Client: The target is a phenylacetic acid degradation protein from Hyphomonadaceae, possibly just one domain of it: MTAMTARVRFDGRQEFANPAGYVQGGFLSAMLDDTMGMLAAVKMKGRAMPSTIDLHTTFVRPVRVGEIEVAARIRNVGRQIIFADAVLFDKRGKEAARSLASLAINPMKAPAK

The starting binder is an antibody Fv: VH: QVQLKQSDAELVKPGASVKISCKASGYSYDDEVIHWVKQKPEQGLDWIGYINVSKGYVKYNEKFKDKVTLTADKSSSTASMHLNSLTSEDSAVYFCKRYEDDVPYWGQGTTLTVSS VL: DILMTQSHKFMSTSVGDRVSITCKASQDIYDDLAWYQQKPGRSPKVLIYSASKRHTGVPDRFTGSGSGTDFTLTISNVQSEDLTDYFCQQDHVLPMTFGVGTKLELK

What does the site look like?

Consultant: The target presents strands bearing R7, R9, E67, E69 and F89, and loops bearing R61, R64, V65 and the stretch from K91 to E95. Binder residues are marked HC or LC, for heavy or light chain, and numbered sequentially along each; unmarked residues are the target's. Structures and binding effects alike are computed, not measured, and may be mistaken. Each step is compared with the parent, the best design so far.

Client: Suppose someone changes L to N at position 94, in LC CDR3. Would that be an upgrade for binding?

Consultant: Yes, a predicted upgrade. The leucine rests against E67 and hydrogen-bonds to it through its backbone. Asparagine keeps both contacts and adds hydrogen bonds from its side chain to E67 and the K91 backbone, and from its backbone to R9. A small amide probably suits these charged surroundings better than a hydrocarbon. Elsewhere, HC D30 gains salt bridges to R61 and K94. This becomes the parent.

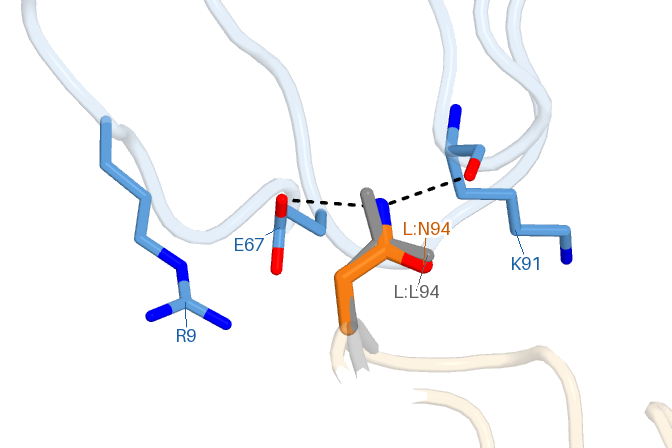
L to N at LC position 94, with the old side chain gray, the new one orange, and target residues R9, E67 and K91 blue. Only one of the repeated predictions is pictured each time, with dashes for its possible hydrogen bonds; the text goes by what most predictions agree on, which may be fewer bonds.

Client: Judge the variant with D to K at position 30, in HC CDR1: does binding drop?

Consultant: No, it holds steady in the prediction. The salt bridges to R61 and K94 vanish, and lysine finds no lasting partner. Since even reversing the charge is tolerated, those bridges seem to contribute little. The parent stays.

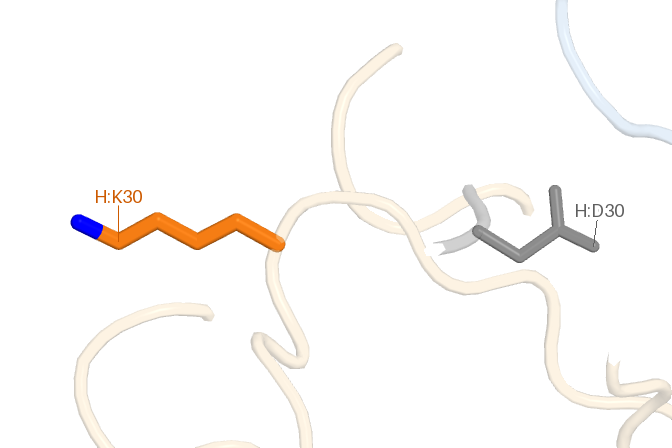
D to K at HC position 30, with the old binder laid onto the new pose and no target residue near enough to draw.

Client: Take three HC edits: K to Q at position 59 in CDR2, with Y to H at position 99 and D to R at position 101 in CDR3. Does this variant hold the target more tightly?

Consultant: Seemingly not; its predicted grip loosens greatly. In the parent, HC K59 pairs with E67 and E69, HC Y99 lies against R92, and the HC D101 backbone bonds to R92. The variant has no reliable pose, so its contacts are unknown. Removing a positive charge beside acids and adding one near R92 could both hurt, but neither is isolated. The edits are dropped.

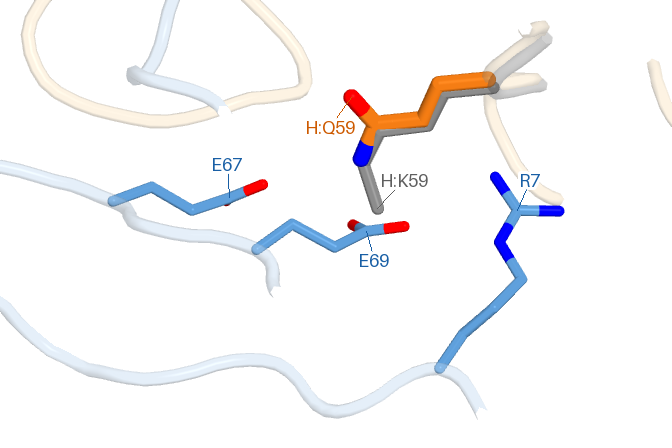
K to Q at HC position 59, with the variant laid onto the parent's pose beside R7, E67 and E69.

Client: How would you characterise the impact of D to W at position 32, in LC CDR1, on the bound state?

Consultant: The modelled bound state is destabilised. Aspartate forms a salt bridge with K91. Tryptophan instead presses against R64, K91 and R92 and bonds to the V65 backbone, while HC Y57 loses its packing against E69. The bulky ring may disturb the wider fit despite touching more. The parent keeps aspartate.

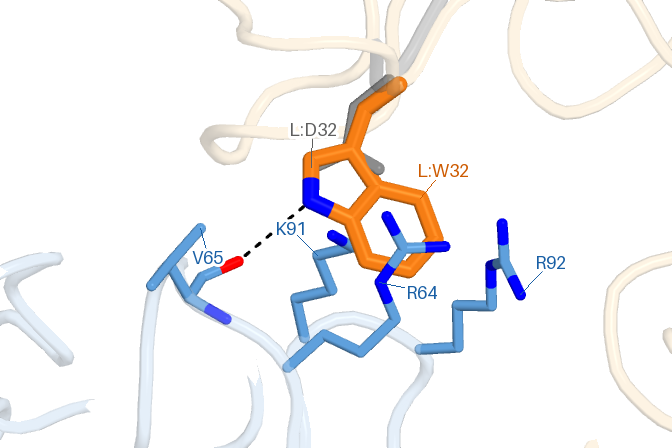
D to W at LC position 32, shown with R64, V65, K91 and R92.

Client: Suppose we try D to N at position 30 of the HC. Is that an upgrade?

Consultant: No, the prediction is more of a wash. Like lysine, the neutral amide gives up the bridges to R61 and K94 and makes no stable contact, again suggesting that this charge is dispensable. The parent is unchanged.

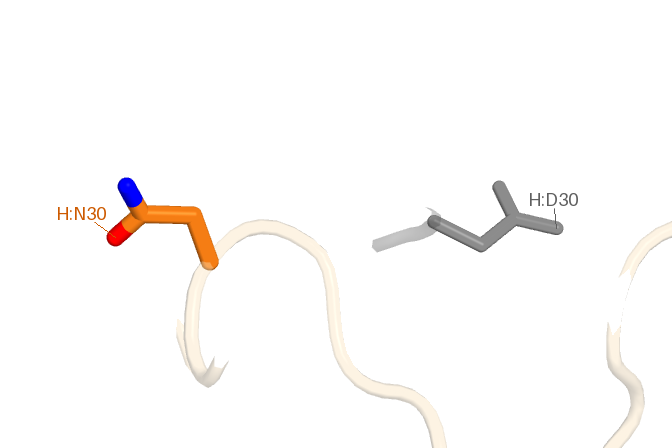
D to N at HC position 30, with the old binder overlaid on the new pose and no target residue in drawing range.

Client: Judge D to N at position 101 of the HC, on its own: does binding drop?

Consultant: No, it is expected to hold steady. The aspartate reaches R92 through a backbone hydrogen bond, not through its acid group. Asparagine loses that bond at little apparent cost. We keep the parent.

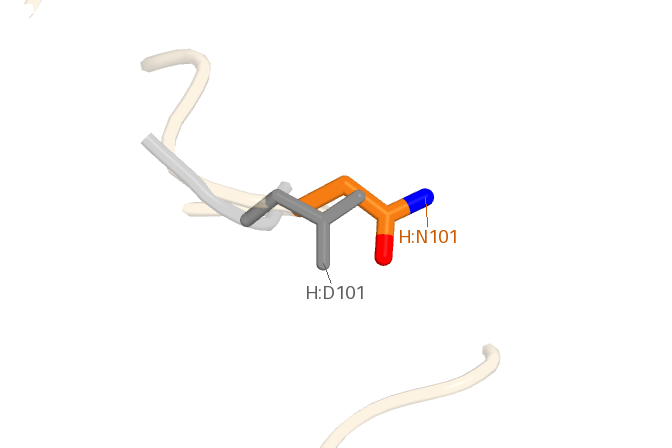
D to N at HC position 101, with no target residue close enough to show.

Client: With P to Q at position 95, in LC CDR3, does the binder hold on more tightly?

Consultant: Seemingly not; the computed grip loosens. Proline has no lasting target contact, and glutamine only grazes E67. However, neighbouring LC N94 loses its side-chain bond to E67, and HC Y50 comes away from R92. Proline's ring restricts the backbone, so it probably holds this loop in a useful shape. It stays.

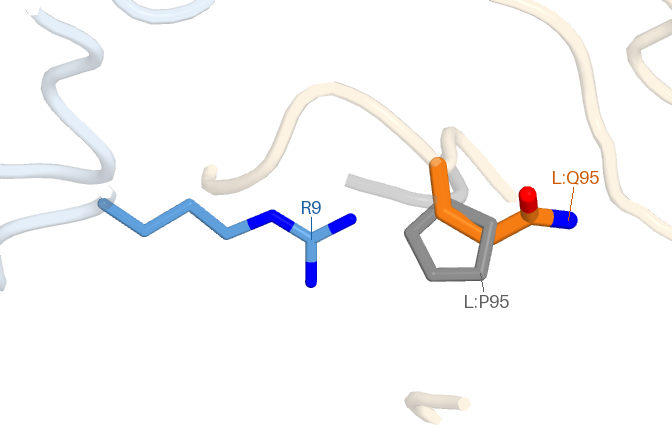
P to Q at LC position 95, shown with R9.

Client: What does D to G at position 101 of the HC do to the bound state?

Consultant: The predicted bound state is essentially unaltered. The backbone bond to R92 gives way to faint contact with R92 and K94. Together with the asparagine result, this suggests the acid is unnecessary here. The parent stands.

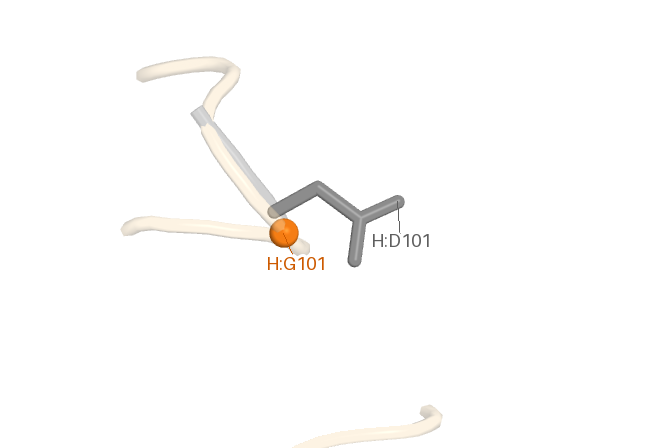
D to G at HC position 101, with no target residue near enough to appear.

Client: Suppose we combine G to D at position 56 in HC CDR2, Y to S at position 30 in LC CDR1, and V to Q at position 93 in LC CDR3. An upgrade?

Consultant: Yes, a computed upgrade. HC position 56 has no steady contact either way, and LC position 93 still only brushes R9 and E67. Serine gives up the tyrosine's packing on Q14 and V65, just skimming R64 and V65, while LC M96 settles against R92. These contacts don't readily explain the gain, and no single edit can take credit. All three enter the parent.

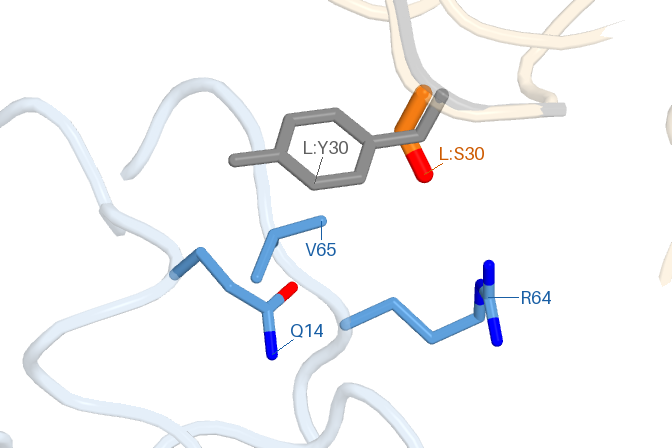
Y to S at LC position 30, shown with Q14, R64 and V65.

Client: Judge S to D at position 54, in HC CDR2: does binding drop?

Consultant: No, predicted binding holds steady. Neither residue engages the target consistently, so the added charge presumably has nothing to pair with. The parent retains serine.

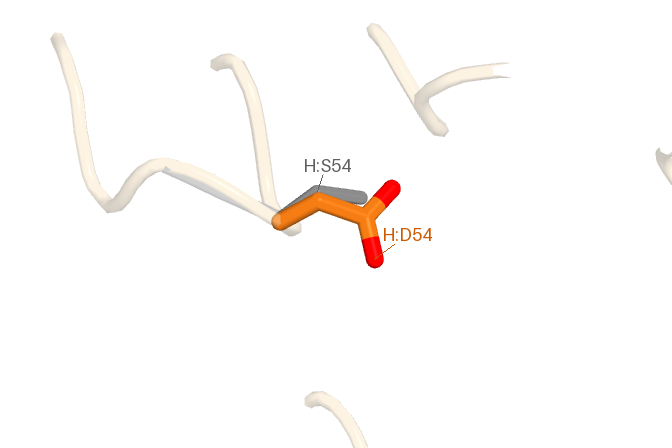
S to D at HC position 54, with no target residue within drawing distance.

Client: Take Y to G at position 99 of the HC, plus D to S at position 31 and D to P at position 32 of the LC. Is the hold tighter?

Consultant: Seemingly not; the modelled grip is far looser. Glycine bonds to R92 through its backbone but lacks the ring that lay against it. Serine loses the salt bridge to R64, and proline loses the one to K91. HC E100 gains a bridge to K94, apparently too little compensation. The losses may add up, though their shares are unknown. None is carried forward.

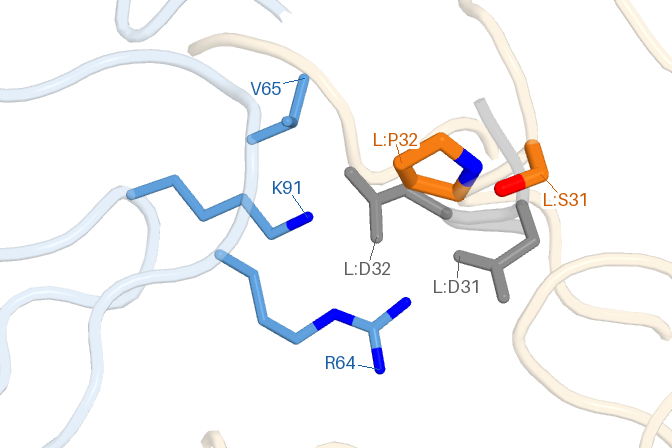
D to P at LC position 32 and D to S at LC position 31, shown with R64, V65 and K91.

Client: How would you characterise the impact of M to Q at position 96, in LC CDR3?

Consultant: The bound state is predicted to be stabilised. Methionine leans on R92, whereas glutamine makes no persistent target contact, so the contacts don't explain the improvement. A polar side chain may simply sit better near that buried charge, but this is conjecture. This is the new parent.

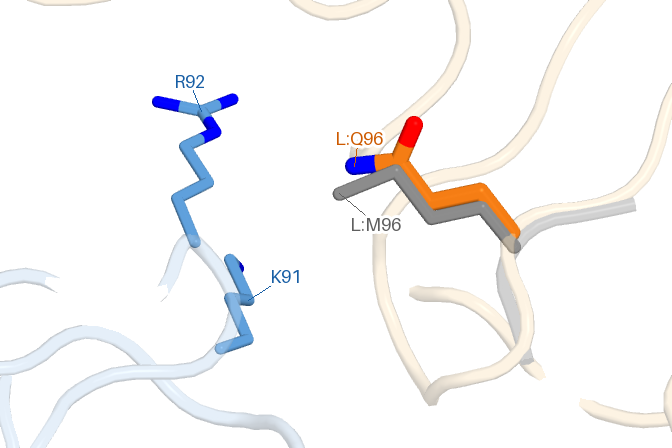
M to Q at LC position 96, shown with K91 and R92.

Client: Suppose someone changes D to G at position 102, in HC CDR3. Would binding get an upgrade?

Consultant: No, it is modelled as a wash. A salt bridge to R92 shrinks to a glancing touch. LC D91 also pairs with that arginine, which may make this acid redundant. The parent remains.

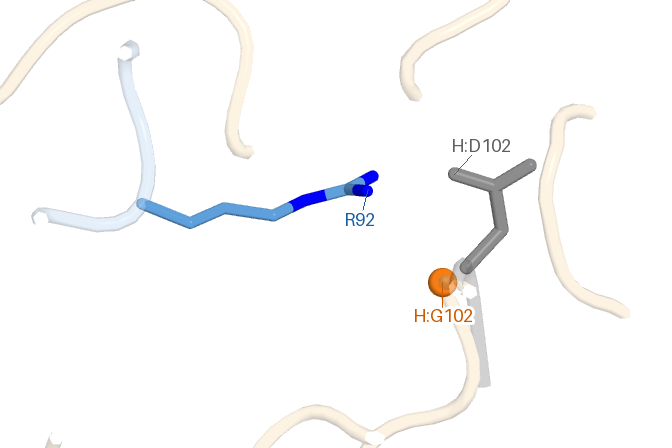
D to G at HC position 102, shown with R92.

Client: Judge D to G at position 32 of the LC: does binding drop?

Consultant: No, it is computed to hold steady. Glycine scarcely reaches K91, but LC D91 picks up a salt bridge to that lysine, perhaps covering the loss. This suggests that tryptophan's problem here is bulk more than missing charge. The parent is kept.

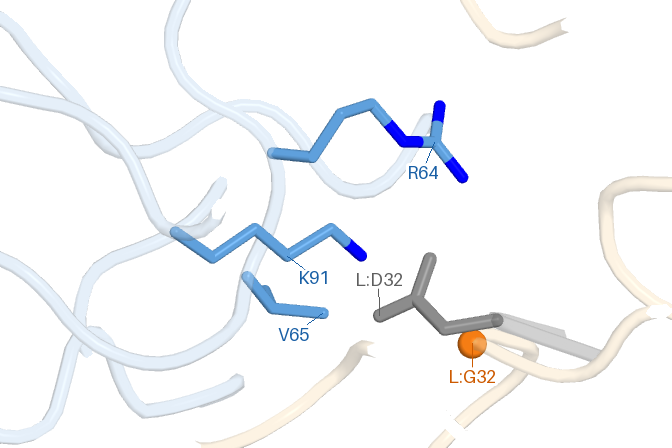
D to G at LC position 32, shown with R64, V65 and K91.

Client: Consider H to E at position 35 in HC CDR1, with H to W at position 92 and Q to H at position 93 in LC CDR3. Does this variant hold on more tightly?

Consultant: Seemingly not; its expected grip loosens sharply. HC H35 sits against R92 and hydrogen-bonds to its backbone; glutamate does neither, despite its complementary charge. Tryptophan preserves the contacts with V65, G66 and E67, and the new histidine adds packing on G66 and E67. Losing HC H35 is therefore a plausible cause, though not isolated. The set is discarded.

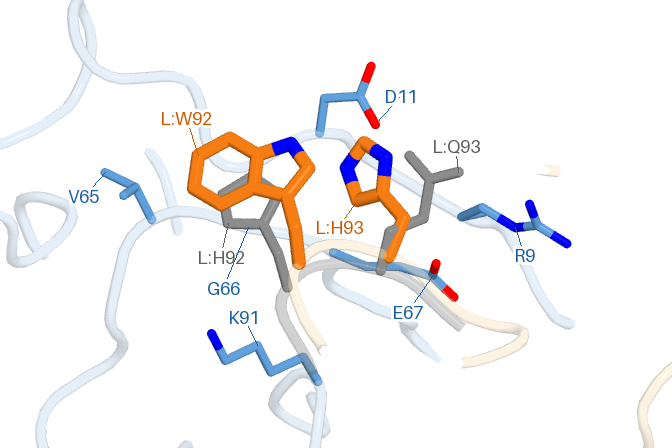
H to W at LC position 92 and Q to H at LC position 93, with target residues including V65, G66 and E67.

Client: What is the impact of H to D at position 35 of the HC, together with D to Q at position 32 and N to E at position 94 of the LC?

Consultant: The predicted bound state is greatly destabilised. HC position 35 again loses R92, and glutamine trades the K91 salt bridge for a hydrogen bond. Glutamate gains a bridge to R9, but loses asparagine's side-chain bonds and puts negative charge beside E67. Repulsion there and the missing histidine could both contribute. The parent is unchanged.

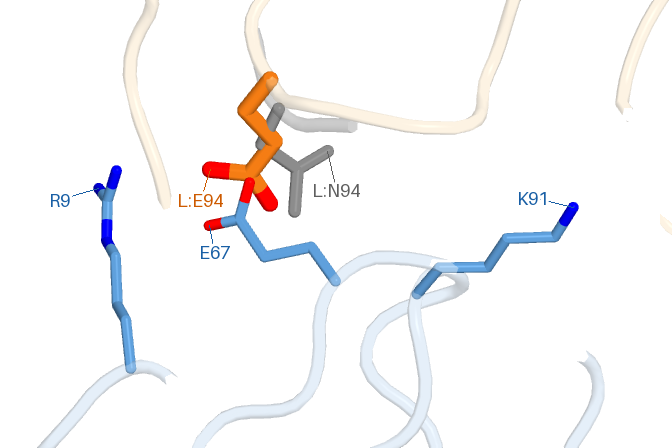
N to E at LC position 94, shown with R9, E67 and K91.

Client: Suppose we make V to I at position 53, in HC CDR2. Is that an upgrade?

Consultant: No, another predicted wash. Neither side chain keeps contact with the target, so the extra carbon probably has nothing to fill. Valine stays.

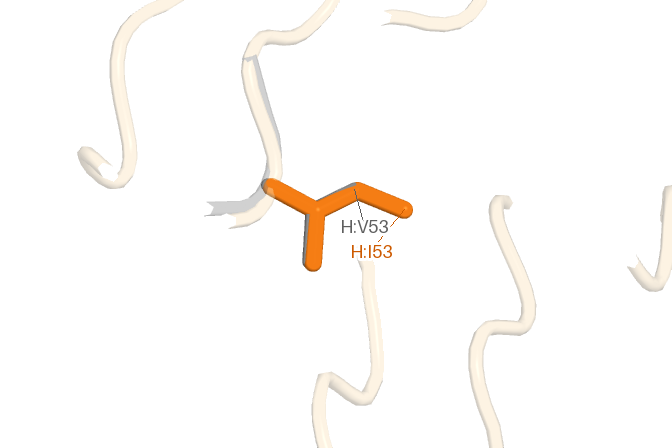
V to I at HC position 53, with no target residue close enough to draw.

Client: Which design is best overall?

Consultant: The current parent, predicted to bind far better than the start, with a confidently modelled interface. It carries G to D at HC position 56 and, in the LC, Y to S at position 30, V to Q at position 93, L to N at position 94 and M to Q at position 96.

Its sequence is: VH: QVQLKQSDAELVKPGASVKISCKASGYSYDDEVIHWVKQKPEQGLDWIGYINVSKDYVKYNEKFKDKVTLTADKSSSTASMHLNSLTSEDSAVYFCKRYEDDVPYWGQGTTLTVSS VL: DILMTQSHKFMSTSVGDRVSITCKASQDISDDLAWYQQKPGRSPKVLIYSASKRHTGVPDRFTGSGSGTDFTLTISNVQSEDLTDYFCQQDHQNPQTFGVGTKLELK

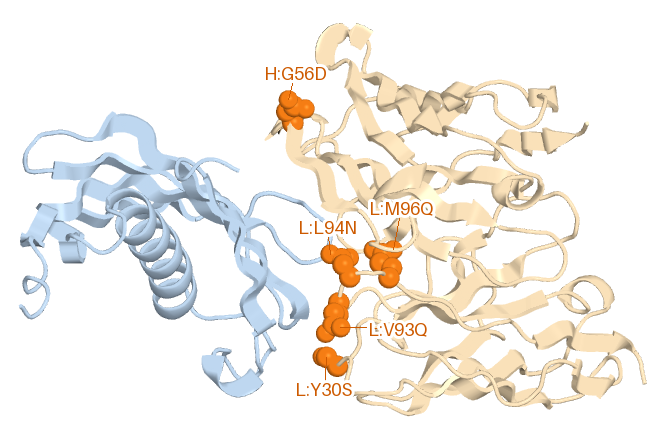
The final complex, with the target pale blue, the binder pale orange, and side chains that differ from the start as orange spheres.

Client: So what does this target want from a binder?

Consultant: The predictions favor polar partners along the strands: a neutral amide at LC 94 beside E67, proline at LC 95 to shape that loop, and glutamine over methionine at LC 96. The best model also pairs HC K59 with E67 and E69, and lays HC Y57 across R7, E69 and F89.

Around R92, it uses the rings of HC H35, Y50 and Y99 and the acid of LC D91, while LC D31 meets R64. These are sensible to keep, although none is tested alone. The acids at HC 30, 101 and 102 and LC 32 each appear individually dispensable.

The predictions argue against a bulky ring at LC 32 and, less certainly, against acids at HC 35 or LC 94 and against removing several charged or aromatic contacts at once.